The target is thymidylate kinase from Rhizobium: MKLQLYQQLLHNLGDGAVRGKLFVFEGPDGVGKTTIVAALEEKLRGENTSFEFMSFPGKESGTLGSVIYDIHHSPDRYGITAISELAKQALHIAAHIDAIETRIQPLLRAGVNVVLDRFWWSTIVYGEVGGVDTSALGQLVAAERLVWADTLPSIAFLVDREQPIDRSDKMEAWLKLRSRYGELSSVEGRDYRVVVLGNTTTVEEVVNRASSLIEAIAL

The starting design is a 64-residue minibinder: NDDSPFLYNSPEEDRYRRAIEALDDEAFRNERAGSGDPNAFTSDDFLDMILTKSPSEIVAFAAR

Here is the predicted structure of the unmutated complex.
Amino acid sequence: MKLQLYQQLLHNLGDGAVRGKLFVFEGPDGVGKTTIVAALEEKLRGENTSFEFMSFPGKESGTLGSVIYDIHHSPDRYGITAISELAKQALHIAAHIDAIETRIQPLLRAGVNVVLDRFWWSTIVYGEVGGVDTSALGQLVAAERLVWADTLPSIAFLVDREQPIDRSDKMEAWLKLRSRYGELSSVEGRDYRVVVLGNTTTVEEVVNRASSLIEAIAL
Amino acid sequence: NDDSPFLYNSPEEDRYRRAIEALDDEAFRNERAGSGDPNAFTSDDFLDMILTKSPSEIVAFAAR
């Protein structure tokens, strides 16, 4: 642990601790989100203020997220030949809630800034495009919204492109995901700041823009 | 149905994420070692690569 991080934690545990800020990155697969987040993490590694970069809900060993990831990707290990699509979404929301309560919110209360790779938007977008009942899906997300409470993002970044990177996926399906992300981001922008990244500039320029916006809030 | 990306990233994104982690770890180890090897993969090399190469190029490089 860097001395600066240790001093920050001691300060934040004292009287009047300043809460860490939440930033999230969303977008369909193939927009360059992973690259942007990795480059951003590298640029922020030496900063005076602590940042914790996490996949959401994550799949670290010993977490609920890792078990649900394993059920989703290797169901045959459990003798499972089919899982209902709605049940997959319910499991995903359970992993989200566990990550929020046991990892993310404690970090924010300790004054650590958190950057998430994915948020709950992907659950809505991929669920709807995948044909999951919209009303049931909305109820699952409503439960998660209650858990987030007052720890909403300082900025939610939507990474966007006109075409996917390095993909041979069906373009029609991808365009539906992109469109749904755009619509959802507009609605959510009523409640917290949303910034659209990436459609017309280099990866480096996008990373520099995201870094500048984050530093203006977190430093 | 079996290829649903909504729970986690796609298999392609997971492969790319693992490649990124491996290269970052390699760069970190090489810099701590302080070997002076002019061919050692460094943090500057890592950052340049992720800013300029495609995900498939990066996955291929990590598997070298």
């Amino acid at each position: 642990m860097k001395l600066q991080l240790y001093q920050q934690l001691l300060h934040n545990l004292g009287d009047g601790a300043v809460r860490g800020k939440l930033f999230v990155f969303e977008g369909p697969d193939g927009v360059g989100k992973t690259t942007i987040v990795a480059a951003l993490e590298e640029k922020l590694r030496g900063e005076n203020t602590s940042f914790e970069f996490m996949s959401f809900p994550g799949k670290e060993s010993g977490t609920l997220g890792s078990v649900i990831y394993d059920i989703h990707h290797s169901p045959d290990r459990y003798g499972i030949t089919a899982i209902s699509e709605l049940a997959k979404q319910a499991l995903h929301i359970a992993a989200h809630i566990d990550a929020i309560e046991t990892r993310i919110q404690p970090l924010l209360r300790a004054g650590v800034n958190v950057v998430l790779d994915r948020f709950w938007w992907s659950t809505i977008v991929y669920g709807e495009v995948g044909g999951v009942d919209t009303s049931a899906l909305g109820q699952l997300v409503a439960a998660e919204r209650l858990v987030w409470a007052d720890t909403l993002p300082s900025i939610a970044f939507l990474v966007d492109r006109e075409q996917p990177i390095d993909r041979s996926d069906k373009m029609e399906a991808w365009l539906k995901l992109r469109s749904r992300y755009g619509e959802l981001s507009s609605v959510e922008g009523r409640d917290y700041r949303v910034v659209v990244l990436g459609n017309t500039t280099t990866v480096e320029e996008v990373v520099n823009r995201a870094s500048s916006l984050i530093e203006a809030i977190a430093l | 149905n079996d290829d649903s990306p909504f729970l986690y990233n796609s298999p392609e994104e997971d492969r790319y994420r693992r490649a990124i982690e491996a290269l970052d770890d390699e760069a970190f180890r090489n810099e701590r070692a302080g070997s002076g090897d002019p061919n050692a993969f460094t943090s500057d090399d890592f950052l340049d690569m992720i800013l300029t190469k495609s995900p498939s190029e990066i996955v291929a490089f990590a598997a070298r």

The binder's N-terminal loop lies against target D29, H92, R118 and Y126. Its first helix runs past target T34, T35 and A38 toward a charged patch of E41, E42 and R45, while its second helix meets target A39, V203 and E204. All structures and outcomes here are computed predictions, untested by experiment. Each design is compared with the parent, the best variant so far, which changes only where stated.

## Design 1: Y8S and S43R

What happens when Y8S is paired with S43R? The design scores below the parent. Loop residue Y8 had rested against target Y69 and H73 and hydrogen-bonded to the G65 backbone, while S43 in helix 2 only grazed target E42. Losing the aromatic ring is a plausible cause, but the variant cannot be placed reliably and neither mutation is isolated.

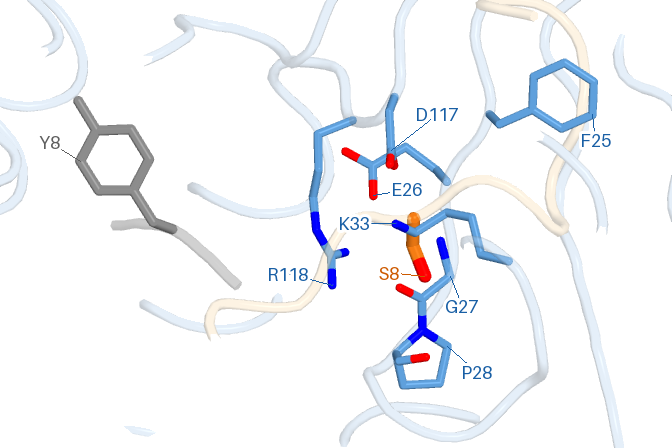
Y8S laid onto the parent's pose near target K33, D117 and R118, with the old side chain gray, the new one orange and target residues blue. Each close-up shows one of several predicted models, with close polar atoms joined by dashes; the text goes by what most predictions agree on, which may be fewer bonds.

## Design 2: E13G and D14G

How does helix 1 respond to E13G and D14G? The predicted effect is negative. E13 had hydrogen-bonded to target T34, and D14 had formed a salt bridge with target K59. No dependable pose emerges, but glycine can supply neither side-chain interaction and tends to loosen helices.

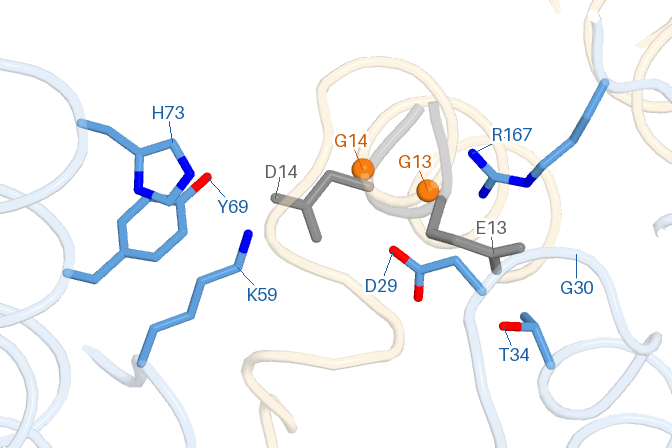
E13G and D14G laid onto the parent's pose, with target D29, T34 and K59.

## Design 3: D24R

What does reversing a charge with D24R do? The design is predicted to bind far more tightly. In helix 1, D24 paired with target R45 but sat beside the like charge of E42. Arginine forms salt bridges with target E41 and E42, which apparently outweighs its own proximity to R45. This design becomes the parent.

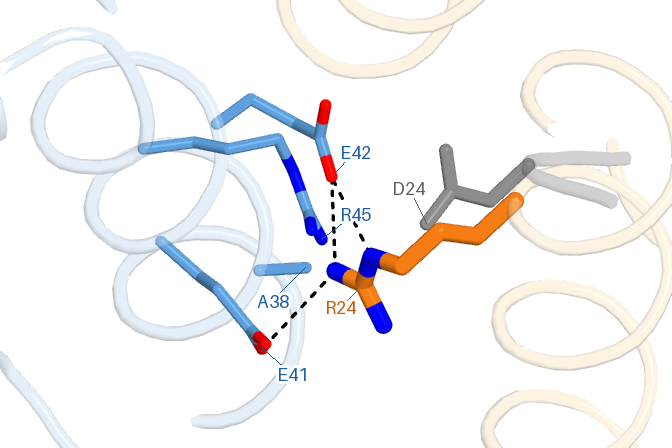
D24R among target A38, E41, E42 and R45.

## Design 4: S10N and F46Y

Do S10N and F46Y make a difference? Together they score level with the parent. Loop residue 10 trades its hydrogen bonds to target D29 for simple contact, while either ring at position 46 leans on target E42. The binder shifts, and new salt bridges to target R167 and R45 may offset what is lost.

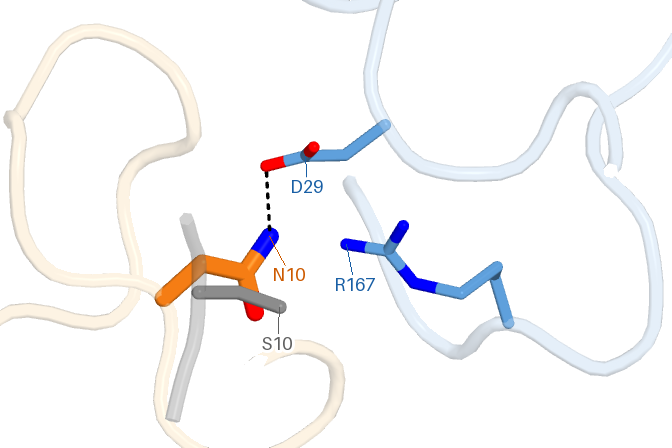
S10N beside target D29 and R167.

## Design 5: N9W and Y16L

What follows from N9W with Y16L? The design scores far below the parent. N9 in the loop only brushed target D29 and R118, whereas Y16 in helix 1 covered target T34 and T35 and hydrogen-bonded to T35. Tryptophan may crowd the loop, and leucine cannot keep that bond, but the new pose is too uncertain to tell.

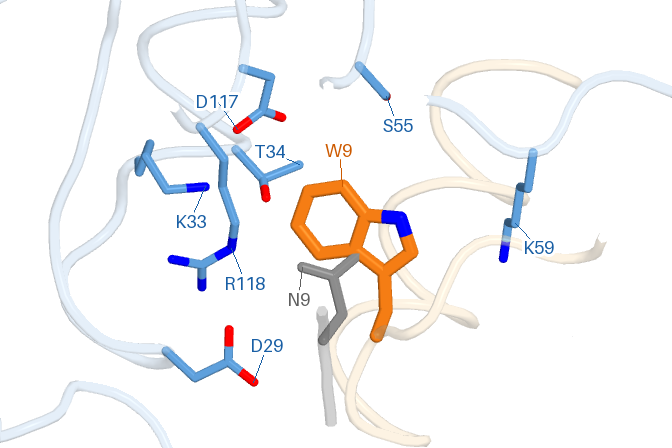
N9W laid onto the parent's pose, near target D29, D117 and R118.

## Design 6: L7K and L51F

How do L7K and L51F fare together? Predicted binding is much weaker. L7 had no consistent partner, while L51 in helix 2 nestled against target V203 and E204. A charge in the loop or extra bulk in the helix could be responsible, though there is no trustworthy pose to distinguish them.

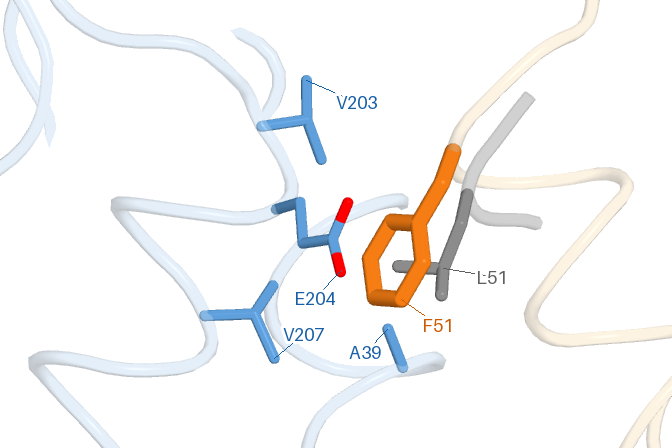
L51F with target A39, V203, E204 and V207.

## Design 7: S4E and Y8V

What if the loop carries S4E and Y8V? The design underperforms in silico. Position 4 makes no lasting contact either way. Y8 had lain against target H92, with a backbone hydrogen bond to target R118; in a shifted pose, valine touches target R118, S122 and Y126 without that bond. The smaller side chain may anchor the loop less well.

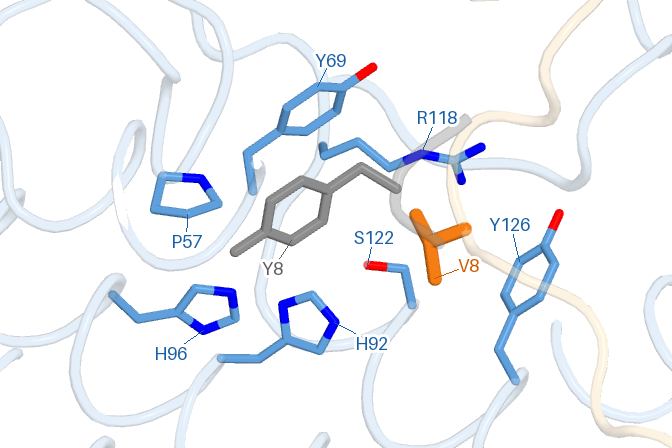
Y8V among target H92, R118, S122 and Y126.

## Design 8: D14M and Y16Q

Where do D14M and Y16Q leave the design? It scores below the parent. D14's salt bridge to target K59 and hydrogen bond to target Y69 give way to a glancing contact with K59. Q16 still reaches target T34 but loses T35. Either loss along helix 1 could account for the result.

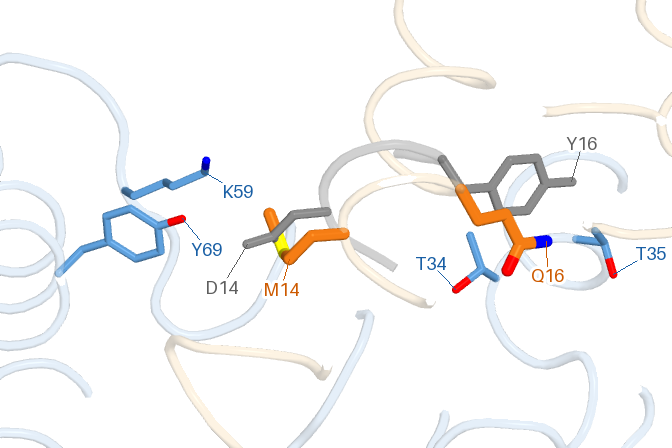
Y16Q and D14M with target T34, T35, K59 and Y69.

## Design 9: D14F

What does D14F do alone? The design is predicted to bind more weakly. Phenylalanine merely skims target Y69, giving up the hydrogen bond there and the salt bridge to target K59. This suggests that a small acidic group suits the spot better than hydrophobic bulk.

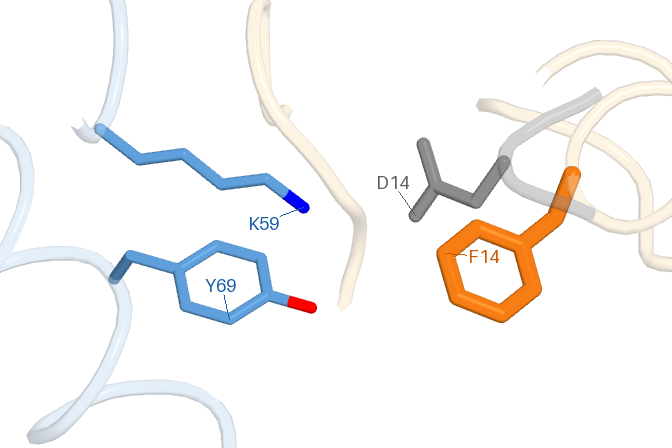
D14F beside target K59 and Y69.

## Design 10: Y8F and S10T

How does the loop take Y8F and S10T? The predicted effect is strongly negative. F8 keeps target H92 and adds P57, I68 and Y69, but the backbone hydrogen bond to target R118 disappears. T10 loses serine's hydrogen bonds to target D29. Extra packing seems a poor substitute for these polar links, although the mutations are not separated.

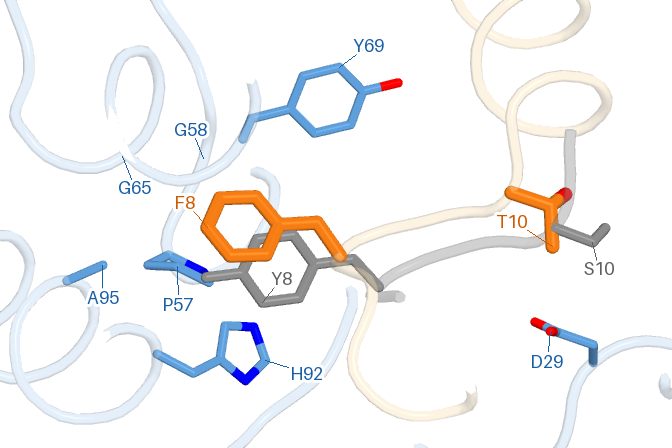
Y8F and S10T with target D29, P57, Y69 and H92.

## Design 11: L7S and S43A

What comes of combining L7S with S43A? The design underperforms by a wide margin in silico. L7 had no persistent contact, and S7 only grazes target D29 and Y126. Position 43 gives up a faint touch on target E42. These small contact changes do not explain the drop.

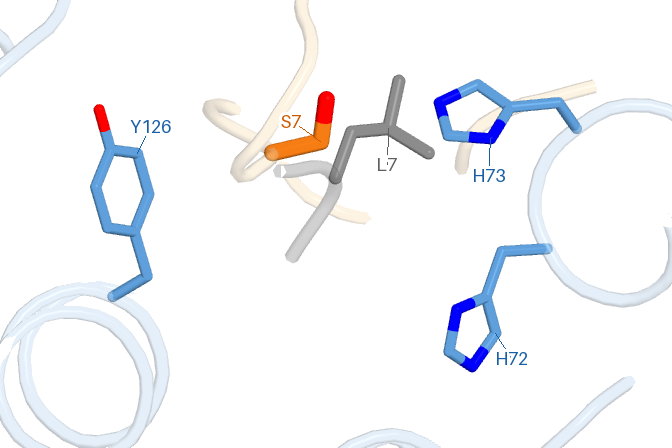
L7S with target H72, H73 and Y126.

## Design 12: F6L and F28R

What is the effect of F6L with F28R? The design scores above the parent. Loop residue 6 loses its packing and backbone hydrogen bond with target H92. In helix 1, however, previously unengaged position 28 now forms a salt bridge with target E42 and lies against R45 despite their like charges. Binder E31 also pairs with target R45. These charge pairs may drive the gain, but neither mutation is tried alone. Both carry forward.

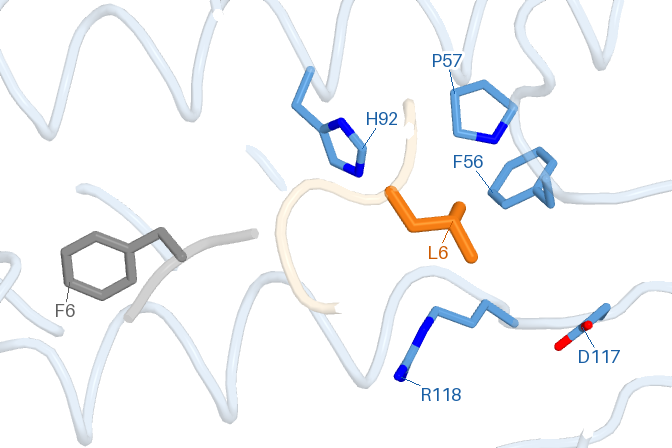
F6L near target H92 and R118, with the old binder laid onto the new pose.

## Design 13: L7H

How does L7H compare? It is predicted to bind far more weakly. In this parent, L7 rests on target H92. Histidine hydrogen-bonds to that residue and also contacts target R118 and S122, while the pose shifts. The added contacts do not explain the loss, though every polar replacement tried here accompanies a large drop, suggesting that the loop needs leucine's hydrophobic shape.

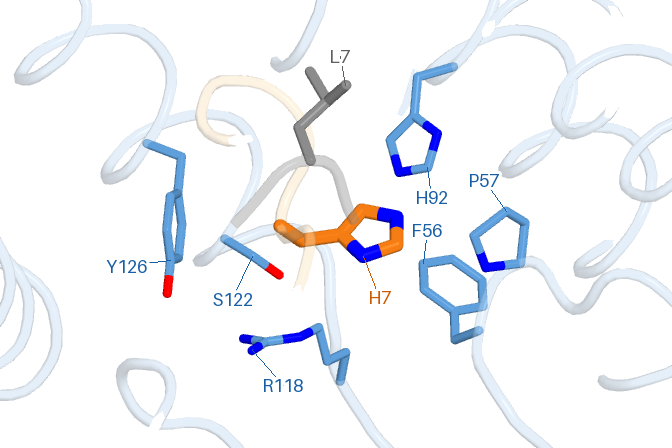
L7H near target H92, R118 and S122, with the old binder laid onto the new pose.

## Design 14: R18D and F46L

What do R18D and F46L change? Their joint predicted effect is positive. R18 in helix 1 had no regular partner, whereas aspartate forms a salt bridge with target K59. L46 keeps the contact with target E42, and in the shifted pose binder S43 hydrogen-bonds to that glutamate. The new charge pair plausibly contributes, though its share is unknown. Both mutations join the parent.

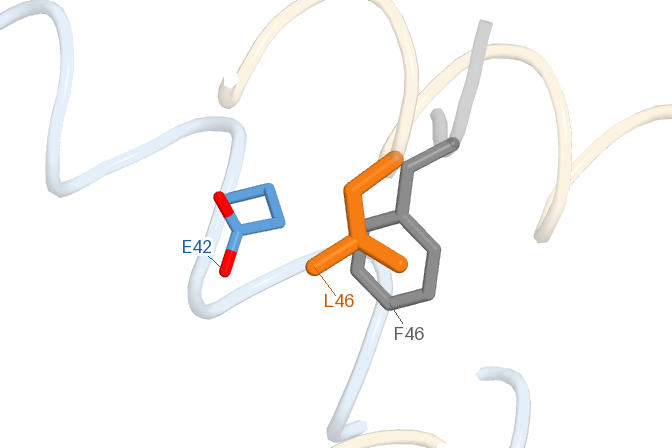
F46L beside target E42.

## Design 15: Y16F

What happens when Y16F removes a hydroxyl? The design scores below the parent. The ring still covers target T34 and T35, but the hydrogen bond to T35 is gone, as are bonds made elsewhere by binder Y8 and S43. The hydroxyl probably helps hold helix 1 in place.

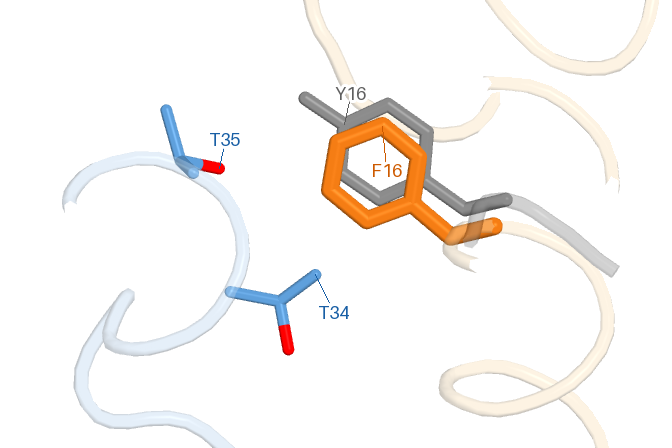
Y16F with target T34 and T35.

## Design 16: D2N

Does D2N alter the outcome? Predicted binding is essentially unchanged. Neither side chain at this N-terminal position engages the target steadily, which fits the result, although binder E13 loses its packing against target T34.

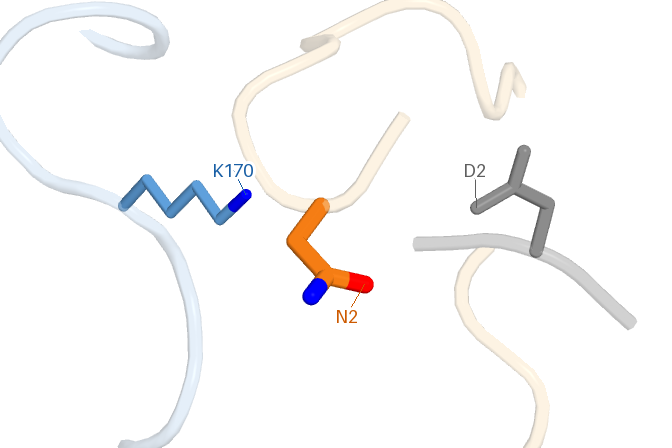
D2N with target K170, the old binder laid onto the new pose.

## Design 17: L46R

What does L46R bring to helix 2? The design underperforms in silico. Arginine keeps leucine's contact with target E42 and adds a salt bridge to it. Elsewhere, binder L6 and E13 lose packing against target Y126 and T34, respectively. With binder R24 and R28 already paired to target E42, another arginine may add too little to compensate.

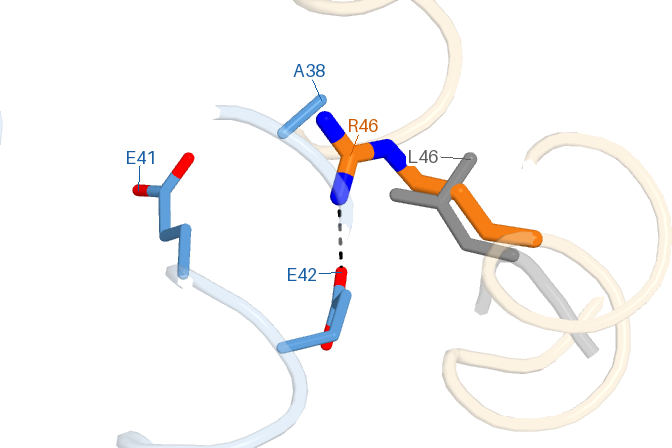
L46R with target A38, E41 and E42.

## Design 18: R32D

How does the charge reversal R32D fare? It scores about the same as the parent. This helix 1 position has no stable target contact before or after, so its charge appears to matter little. Binder E13 again loses packing against target T34.

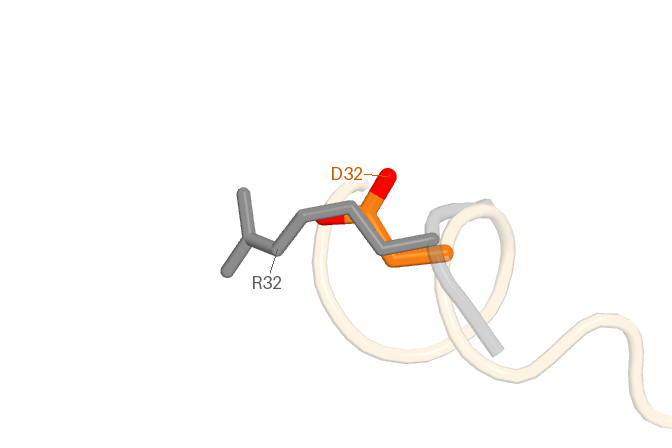
R32D, with no target residue close enough to be drawn.

## The best design and what the target favors

Design 14 ranks highest, scoring far above the start with a confidently predicted interface, and carries F6L, R18D, D24R, F28R and F46L: NDDSPLLYNSPEEDRYRDAIEALRDEARRNERAGSGDPNAFTSDDLLDMILTKSPSEIVAFAAR

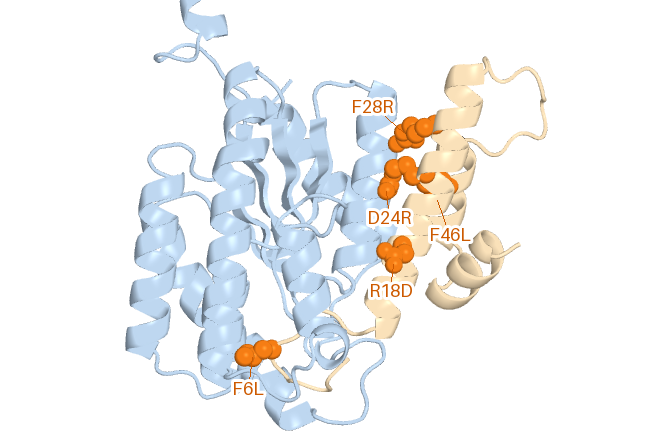
The final complex, with the target pale blue, the binder pale orange and side chains that differ from the start as orange spheres.

The predictions favor matching charges along helix 1. Arginine at binder position 24, facing target E41 and E42, has the clearest support. R28 near target E42 and D18 near target K59 also fit, though each arrives with another mutation. Binder R17 and E31 complete the pattern by pairing with target D117 and R45.

They also favor specific hydrogen bonds: aspartate at 14 for target Y69, tyrosine at 16 for target T35 and, less certainly, serine at 10 for target D29. The loop does best with leucine at 7 and tyrosine at 8, whose ring lies among target H92, R118 and Y126. Hydrophobic binder residues I20, L46, L47 and I50 cover the target helix around A38, and L51 reaches target V203.

The modelled results argue against polar residues at 7, glycines at 13 and 14 together, hydrophobic replacements at 14, loss of the hydroxyl at 16 and arginine at 46. An added hydrogen bond or salt bridge is best judged alongside what happens to the rest of the interface.